Client: The target is the anti-anti-sigma regulatory factor from Thermaerobacter: MDDVLQLPAGSGHRLLLNGDLDFERAERIAAALQRYAGGPVVLDLSRCQFIDSTGIGVLVDALRSYAARGIEVTAVRVRPAVFEVLEIVGAVDVFGRGLFEIVLDEGEDA

The starting minibinder is: MSVELARRLFREEAEKYREMFRAKVSDEELLRRVERIIRRYEEYNEDKLEDMKAEGASDEKVLIEGLVPPVKILNDLYKAFEERLRRNQ

Co-folded model of the target and the binder:
Amino acid sequence: MDDVLQLPAGSGHRLLLNGDLDFERAERIAAALQRYAGGPVVLDLSRCQFIDSTGIGVLVDALRSYAARGIEVTAVRVRPAVFEVLEIVGAVDVFGRGLFEIVLDEGEDA
Amino acid sequence: MSVELARRLFREEAEKYREMFRAKVSDEELLRRVERIIRRYEEYNEDKLEDMKAEGASDEKVLIEGLVPPVKILNDLYKAFEERLRRNQ
């Protein structure tokens, strides 16, 4: 099963991470996020129950890379537990609270 | 190292970090939020250690994947939080 599912969303795409963003998946997810070169993107972490320091780095690097490449990130969808980690470590402050959409249900791949 | 030893050592590390956070933070609500995060890390690591035990993971694999990364994650959480506190002075 792919670690990142690329799904159409308006003029761009929703990149749905298919599991936790942790040290085991971080490298593959980073590569998949970097390969994206389309229109506006939603980063969908609604299937991510757990994020660690490696995964936080992957997310931060992806957001910075998209900004540098002129790819608009319209939302980062996260579950409450992941949002709490991102808030505690300061990532929410860096990118702005309005970028993050807190969701309670896992994202669908259709 | 055995899964049982890794489990015990990680619990000892998690308790060490709880004490370090309590020494740094007086806001009780903030401490409860940190405690929730540490508990989720403990639950995640416990599930991973149980999978490793069921798979018959080698002692080396248990050390490299079941103890070292989870301890680093706790350390990184503490460092990031400490840095944020300094910035909010």

Consultant: All the structures and binding outcomes we discuss are computed, not measured.

Client: The first round is Y41→A, in binder helix 2, where the tyrosine rests against target F50. Does it do anything to binding at all?

Consultant: Yes, it is predicted to weaken it, so the start remains the incumbent. No reliable bound arrangement emerges. Removing the ring probably leaves space that nothing else in this design fills.

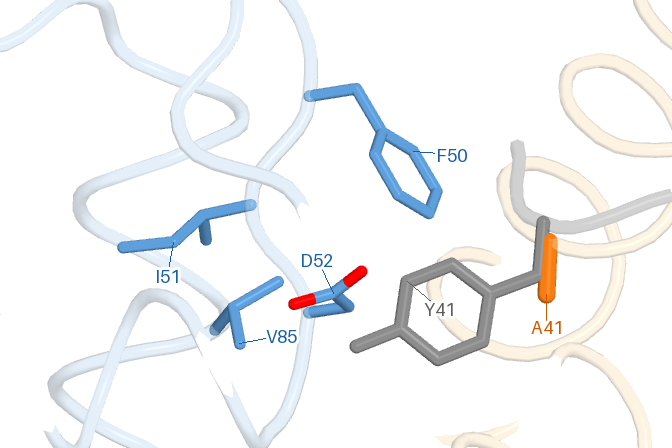
Y41→A overlaid on the earlier pose near target F50, I51, D52 and V85, with the old side chain gray, the new orange and target residues blue. These views use one predicted model apiece and draw its polar contacts as dashes; the text goes by what most predictions agree on, which may be fewer bonds.

Client: Binder R36 in helix 2 forms a salt bridge with target E84, and D76 in helix 3 hydrogen-bonds to target S53. Should I expect R36→L + D76→Y to boost binding?

Consultant: No, expect a decline. The modelled placement is uncertain. Both edits replace a polar partner for the target, and either could be responsible.

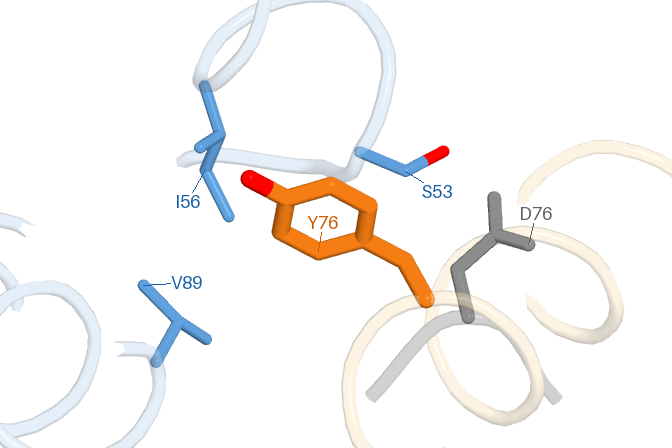
D76→Y beside target S53, I56 and V89.

Client: Binder Y44 hydrogen-bonds to target D22 and touches F50, while binder F81 meets target I88. Good or bad for binding: Y44→V + F81→W?

Consultant: Bad, by prediction, with no dependable pose. Valine cannot supply that hydrogen bond and tryptophan may be too bulky, but their effects aren't separated.

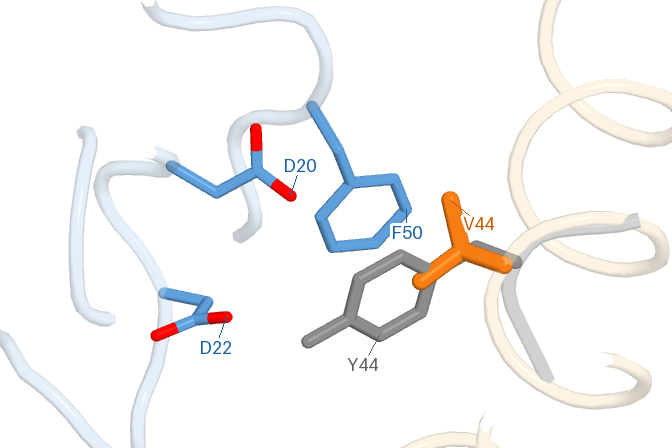
Y44→V overlaid on the earlier pose near target D20, D22 and F50.

Client: Binder P69, in helix 3, lies against target F23. Does P69→V weaken binding?

Consultant: No, it greatly strengthens predicted binding, and this becomes the incumbent. V69 still meets F23, while binder E65 gains contact with that ring and binder V34 with target I88. Proline lacks the backbone hydrogen that a helix uses for bonding, so valine may let the helix sit better while keeping a nonpolar contact.

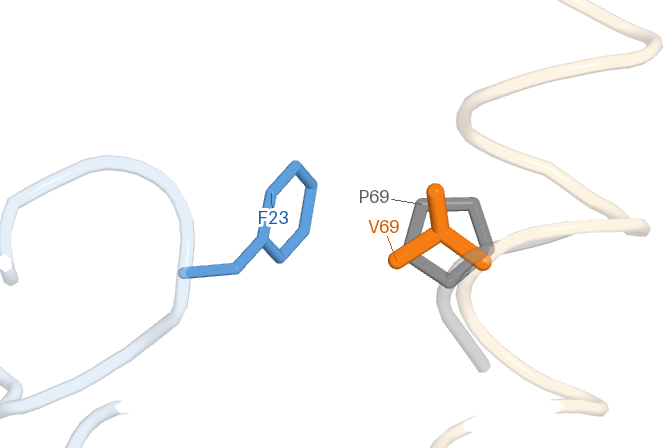
P69→V beside target F23.

Client: Binder I73, a turn further along, touches target D52. Is the effect of I73→F on affinity positive, negative, or null?

Consultant: Negative, as modelled. F73 reaches target V85 as well as D52, but the incumbent's hydrogen bond from Y41 to the backbone of target I51 disappears. The two binder rings may compete for room.

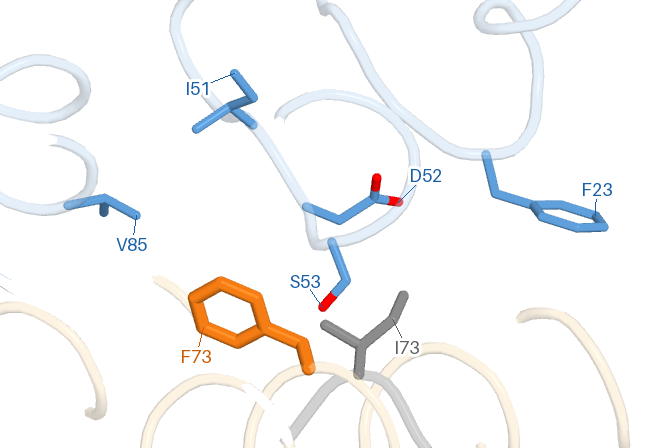
I73→F among target F23, I51, D52, S53 and V85.

Client: Binder Y41 and Y44 both contact target F50, and hydrogen-bond to its I51 backbone and D22 respectively. Say we engineer in Y41→L + Y44→H. Gain, loss, or no real change in binding?

Consultant: A large predicted loss, without a trustworthy pose. Leucine cannot make the bond to I51, which may matter when nothing compensates, though the histidine could contribute too.

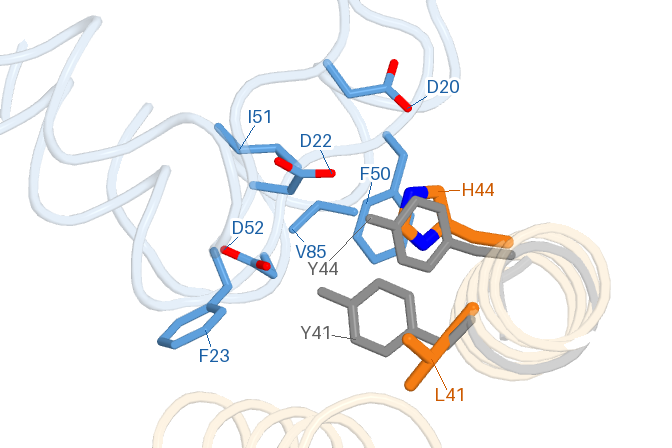
Y41→L + Y44→H near target D22, F50, I51 and D52.

Client: Binder L77, in helix 3, only grazes target I88 and V89. Does L77→M do anything to binding at all?

Consultant: Yes, it sharply weakens predicted binding, and the placement becomes uncertain. Such light contacts don't explain that. Perhaps the branched leucine helps hold the binder's own helices together.

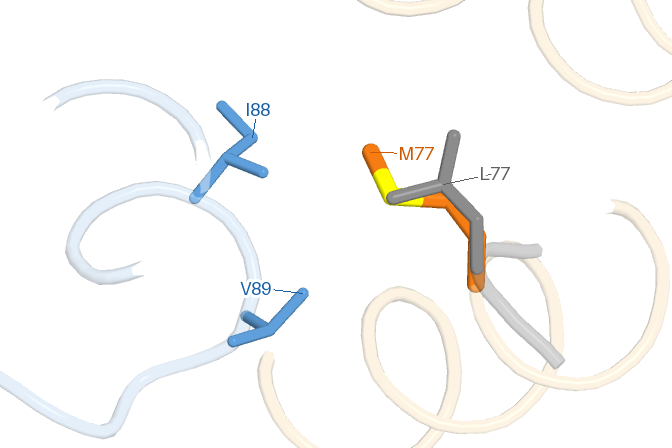
L77→M beside target I88 and V89.

Client: Binder R84, in helix 3, hydrogen-bonds to the backbone of target E87 and touches G90. Should I expect R84→K to boost binding?

Consultant: No, expect a decline. Lysine keeps the backbone bond and forms a salt bridge with target D93, but binder V34 loses target I88. Keeping the charge seems insufficient, and the contacts offer no clear cause.

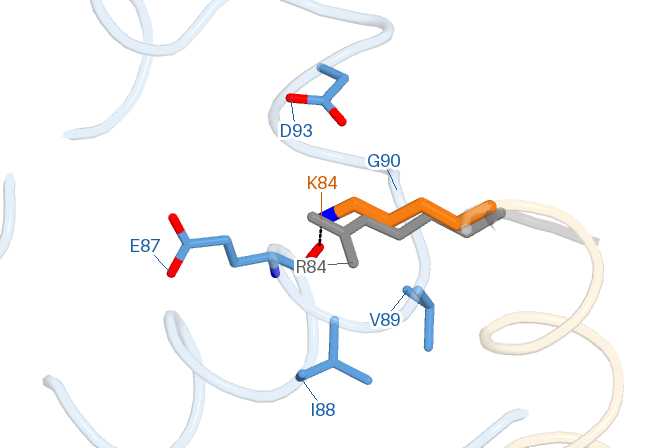
R84→K near target E87, I88, G90 and D93.

Client: Binder I73 sits against target D52, and binder F81 against target I88. Good or bad for binding: I73→K + F81→W?

Consultant: Very bad, the predictions say, and no convincing complex forms. Lysine might seem a match for aspartate, but burying its charge could be costly. The tryptophan is also a suspect.

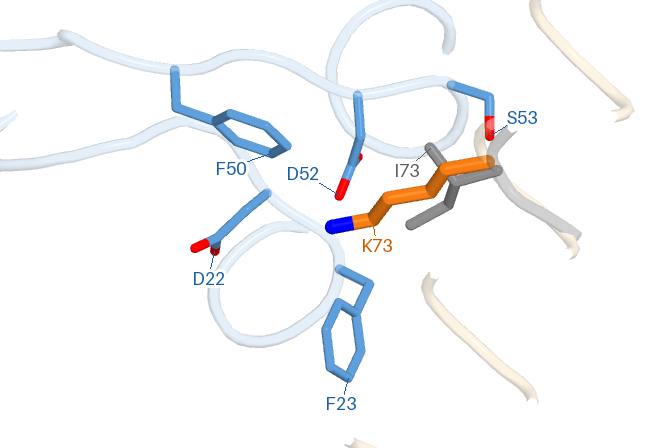
I73→K overlaid on the earlier pose near target F23, F50, D52 and S53.

Client: Binder Y44 contacts target D22 and F50, and binder I73 meets target D52. Does Y44→L + I73→V weaken binding?

Consultant: Yes, predicted binding falls steeply, with no secure pose. Leucine gives up the ring and the hydrogen bond to D22, and valine shortens position 73, so together they may underfill the interface.

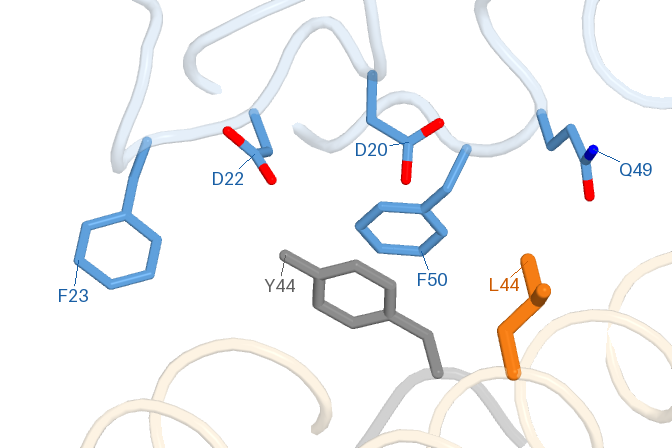
Y44→L near target D20, D22, F23 and F50.

Client: Binder L77 skims target I88 and V89, and binder F81 leans on that same I88. Is the effect of L77→A + F81→Y on affinity positive, negative, or null?

Consultant: Strongly negative in the model, which cannot place the binder reliably. Alanine may leave a cavity, or the added hydroxyl may suit this nonpolar patch poorly.

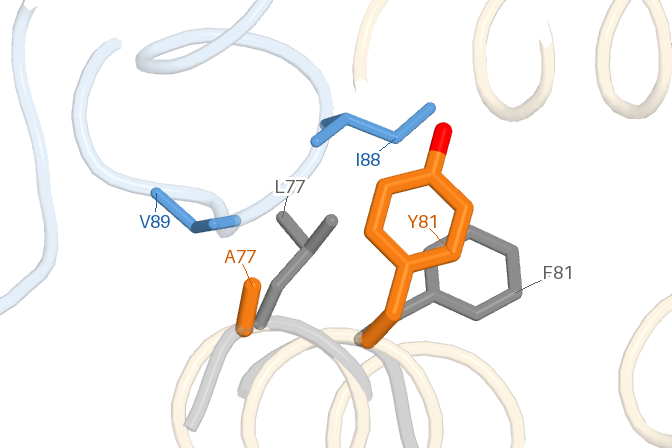
L77→A + F81→Y overlaid on the earlier pose beside target I88 and V89.

Client: Say we engineer in Y44→H + K48→R + V69→G + I73→F. In that order, the old residues meet target D22 and F50, form a salt bridge with E24, touch F23, and touch D52. Gain, loss, or no real change?

Consultant: A large computed loss. H44 keeps target F50 but loses D22, R48 only brushes target F23 and E24, and G69 has no consistent contact. F73 meets target D52 and S53, while binder V34 loses target I88. Glycine could both loosen the helix and uncover F23, but the blame can't be assigned to one edit.

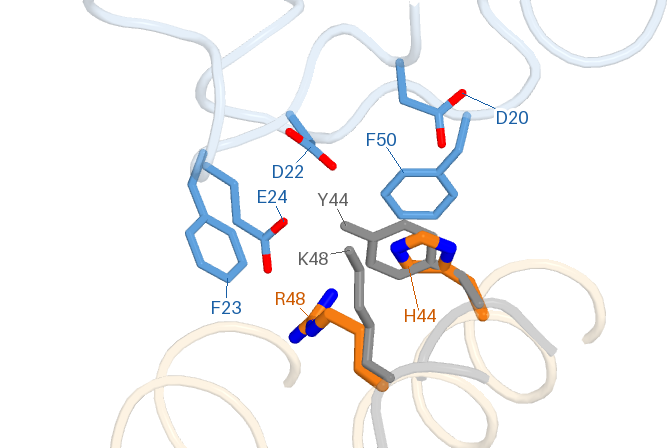
Y44→H + K48→R near target D22, F23, E24 and F50.

Client: Binder R36 pairs with target E84, and binder I37 nestles against target E84, V85 and I88. Binder Y41 meets target F50 and I51, and binder V69 meets target F23. Does R36→K + I37→Y + Y41→W + V69→I do anything to binding?

Consultant: Yes, it is predicted to weaken it greatly, leaving no credible pose. The larger side chains at 37, 41 and 69 may overcrowd the interface.

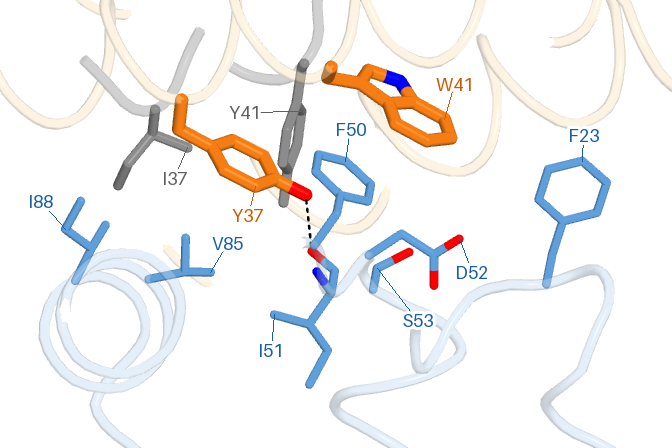
I37→Y + Y41→W near target F50, I51, V85 and I88.

Client: Binder R40, in helix 2, lies against target A81, and binder I73 against target D52. Should I expect R40→M + I73→Y to boost binding?

Consultant: No, expect a steep decline. M40 touches target F50 and A81, and Y73 touches target F23, F50 and D52, hydrogen-bonding to the last. Binder E65, however, loses F23. The added contacts may not repay crowding around binder Y41 or the removal of a positive charge near target E84.

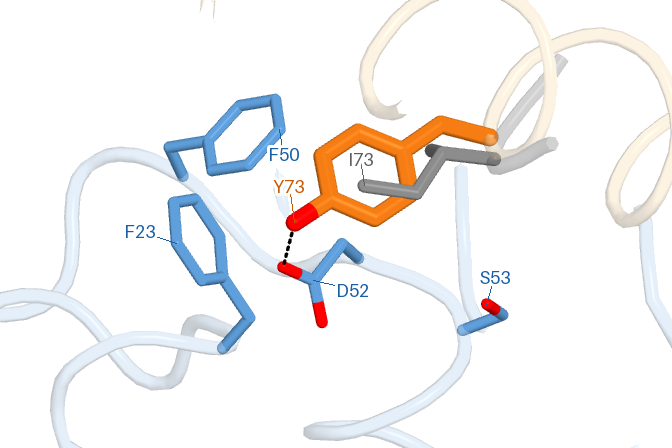
I73→Y among target F23, F50, D52 and S53.

Client: Binder Y44 engages target D22 and F50, while R87, late in binder helix 3, hardly reaches target G90. Good or bad for binding: Y44→H + R87→V?

Consultant: Good, by prediction, and both edits enter the incumbent. H44 keeps both contacts, including the hydrogen bond to D22. V87 has no lasting target contact, and binder V34 loses target I88. Histidine can apparently stand in for tyrosine here, but the contacts don't explain the gain.

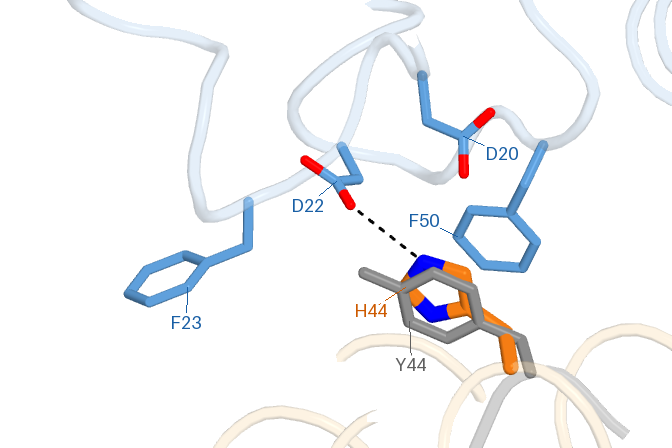
Y44→H near target D20, D22, F23 and F50.

Client: Binder Y41 meets target F50 and the I51 backbone, and binder H44 meets target D22 and F50. Binder I73 and F81 touch target D52 and I88 respectively. Does Y41→A + H44→Y + I73→F + F81→V weaken binding?

Consultant: No, it greatly strengthens predicted binding, making this the incumbent. A41 still touches target F50, Y44 holds target D22 and F50, and F73 spans target F50, D52 and V85. V81 only grazes target I88.

Elsewhere, binder I64 gains target F23, and binder R84 trades its backbone bond and its bridge to target D93 for a salt bridge with target E87. Binder D76 sits less snugly on target S53, and binder K48 nears the like-charged target R25.

Y41→A and I73→F each hurt alone, so alanine plausibly opens room that phenylalanine fills, although no variant isolates that pair.

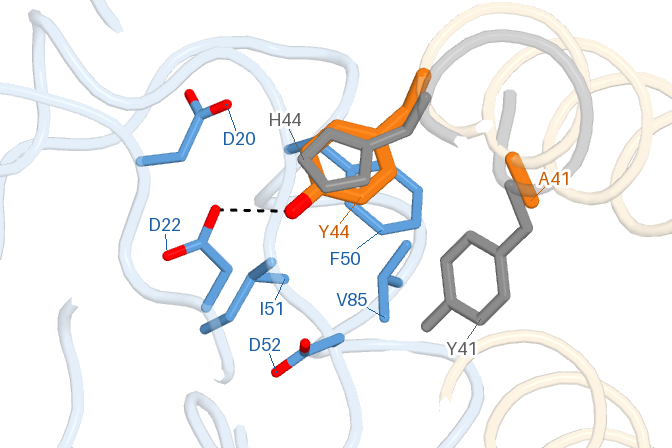
H44→Y + Y41→A near target D22, F50, I51, D52 and V85.

Client: Which design is best overall?

Consultant: By prediction, this incumbent, which ranks far above the start and has a confidently modelled interface. It carries Y41→A + P69→V + I73→F + F81→V + R87→V: MSVELARRLFREEAEKYREMFRAKVSDEELLRRVERIIRRAEEYNEDKLEDMKAEGASDEKVLIEGLVVPVKFLNDLYKAVEERLRVNQ

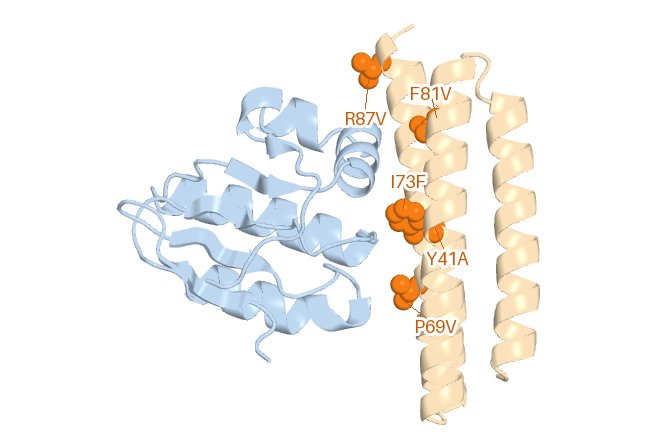
The final complex, with the target pale blue, the binder pale orange and side chains that differ from the start as orange spheres.

Client: What does this target want from a binder?

Consultant: The predictions favor a nonpolar centre with polar edges. In the centre, they favor binder V69 on target F23, binder I37 on target V85 and I88, and a ring near target F50, best supplied by F73 alongside a small residue at 41.

At the edges, they favor a hydrogen-bonding ring, tyrosine or histidine, at binder 44 for target D22. The best design also sets binder R33, R36, R40 and R84 against the target's acidic E84 and E87 patch, binder K48 against target D22 and E24, and binder D76 against target S53, though most of these are never varied alone.

The predictions argue against proline at binder 69, methionine at 77, lysine at 84, large rings at both 41 and 73, and shrinking 41 with nothing to fill the space.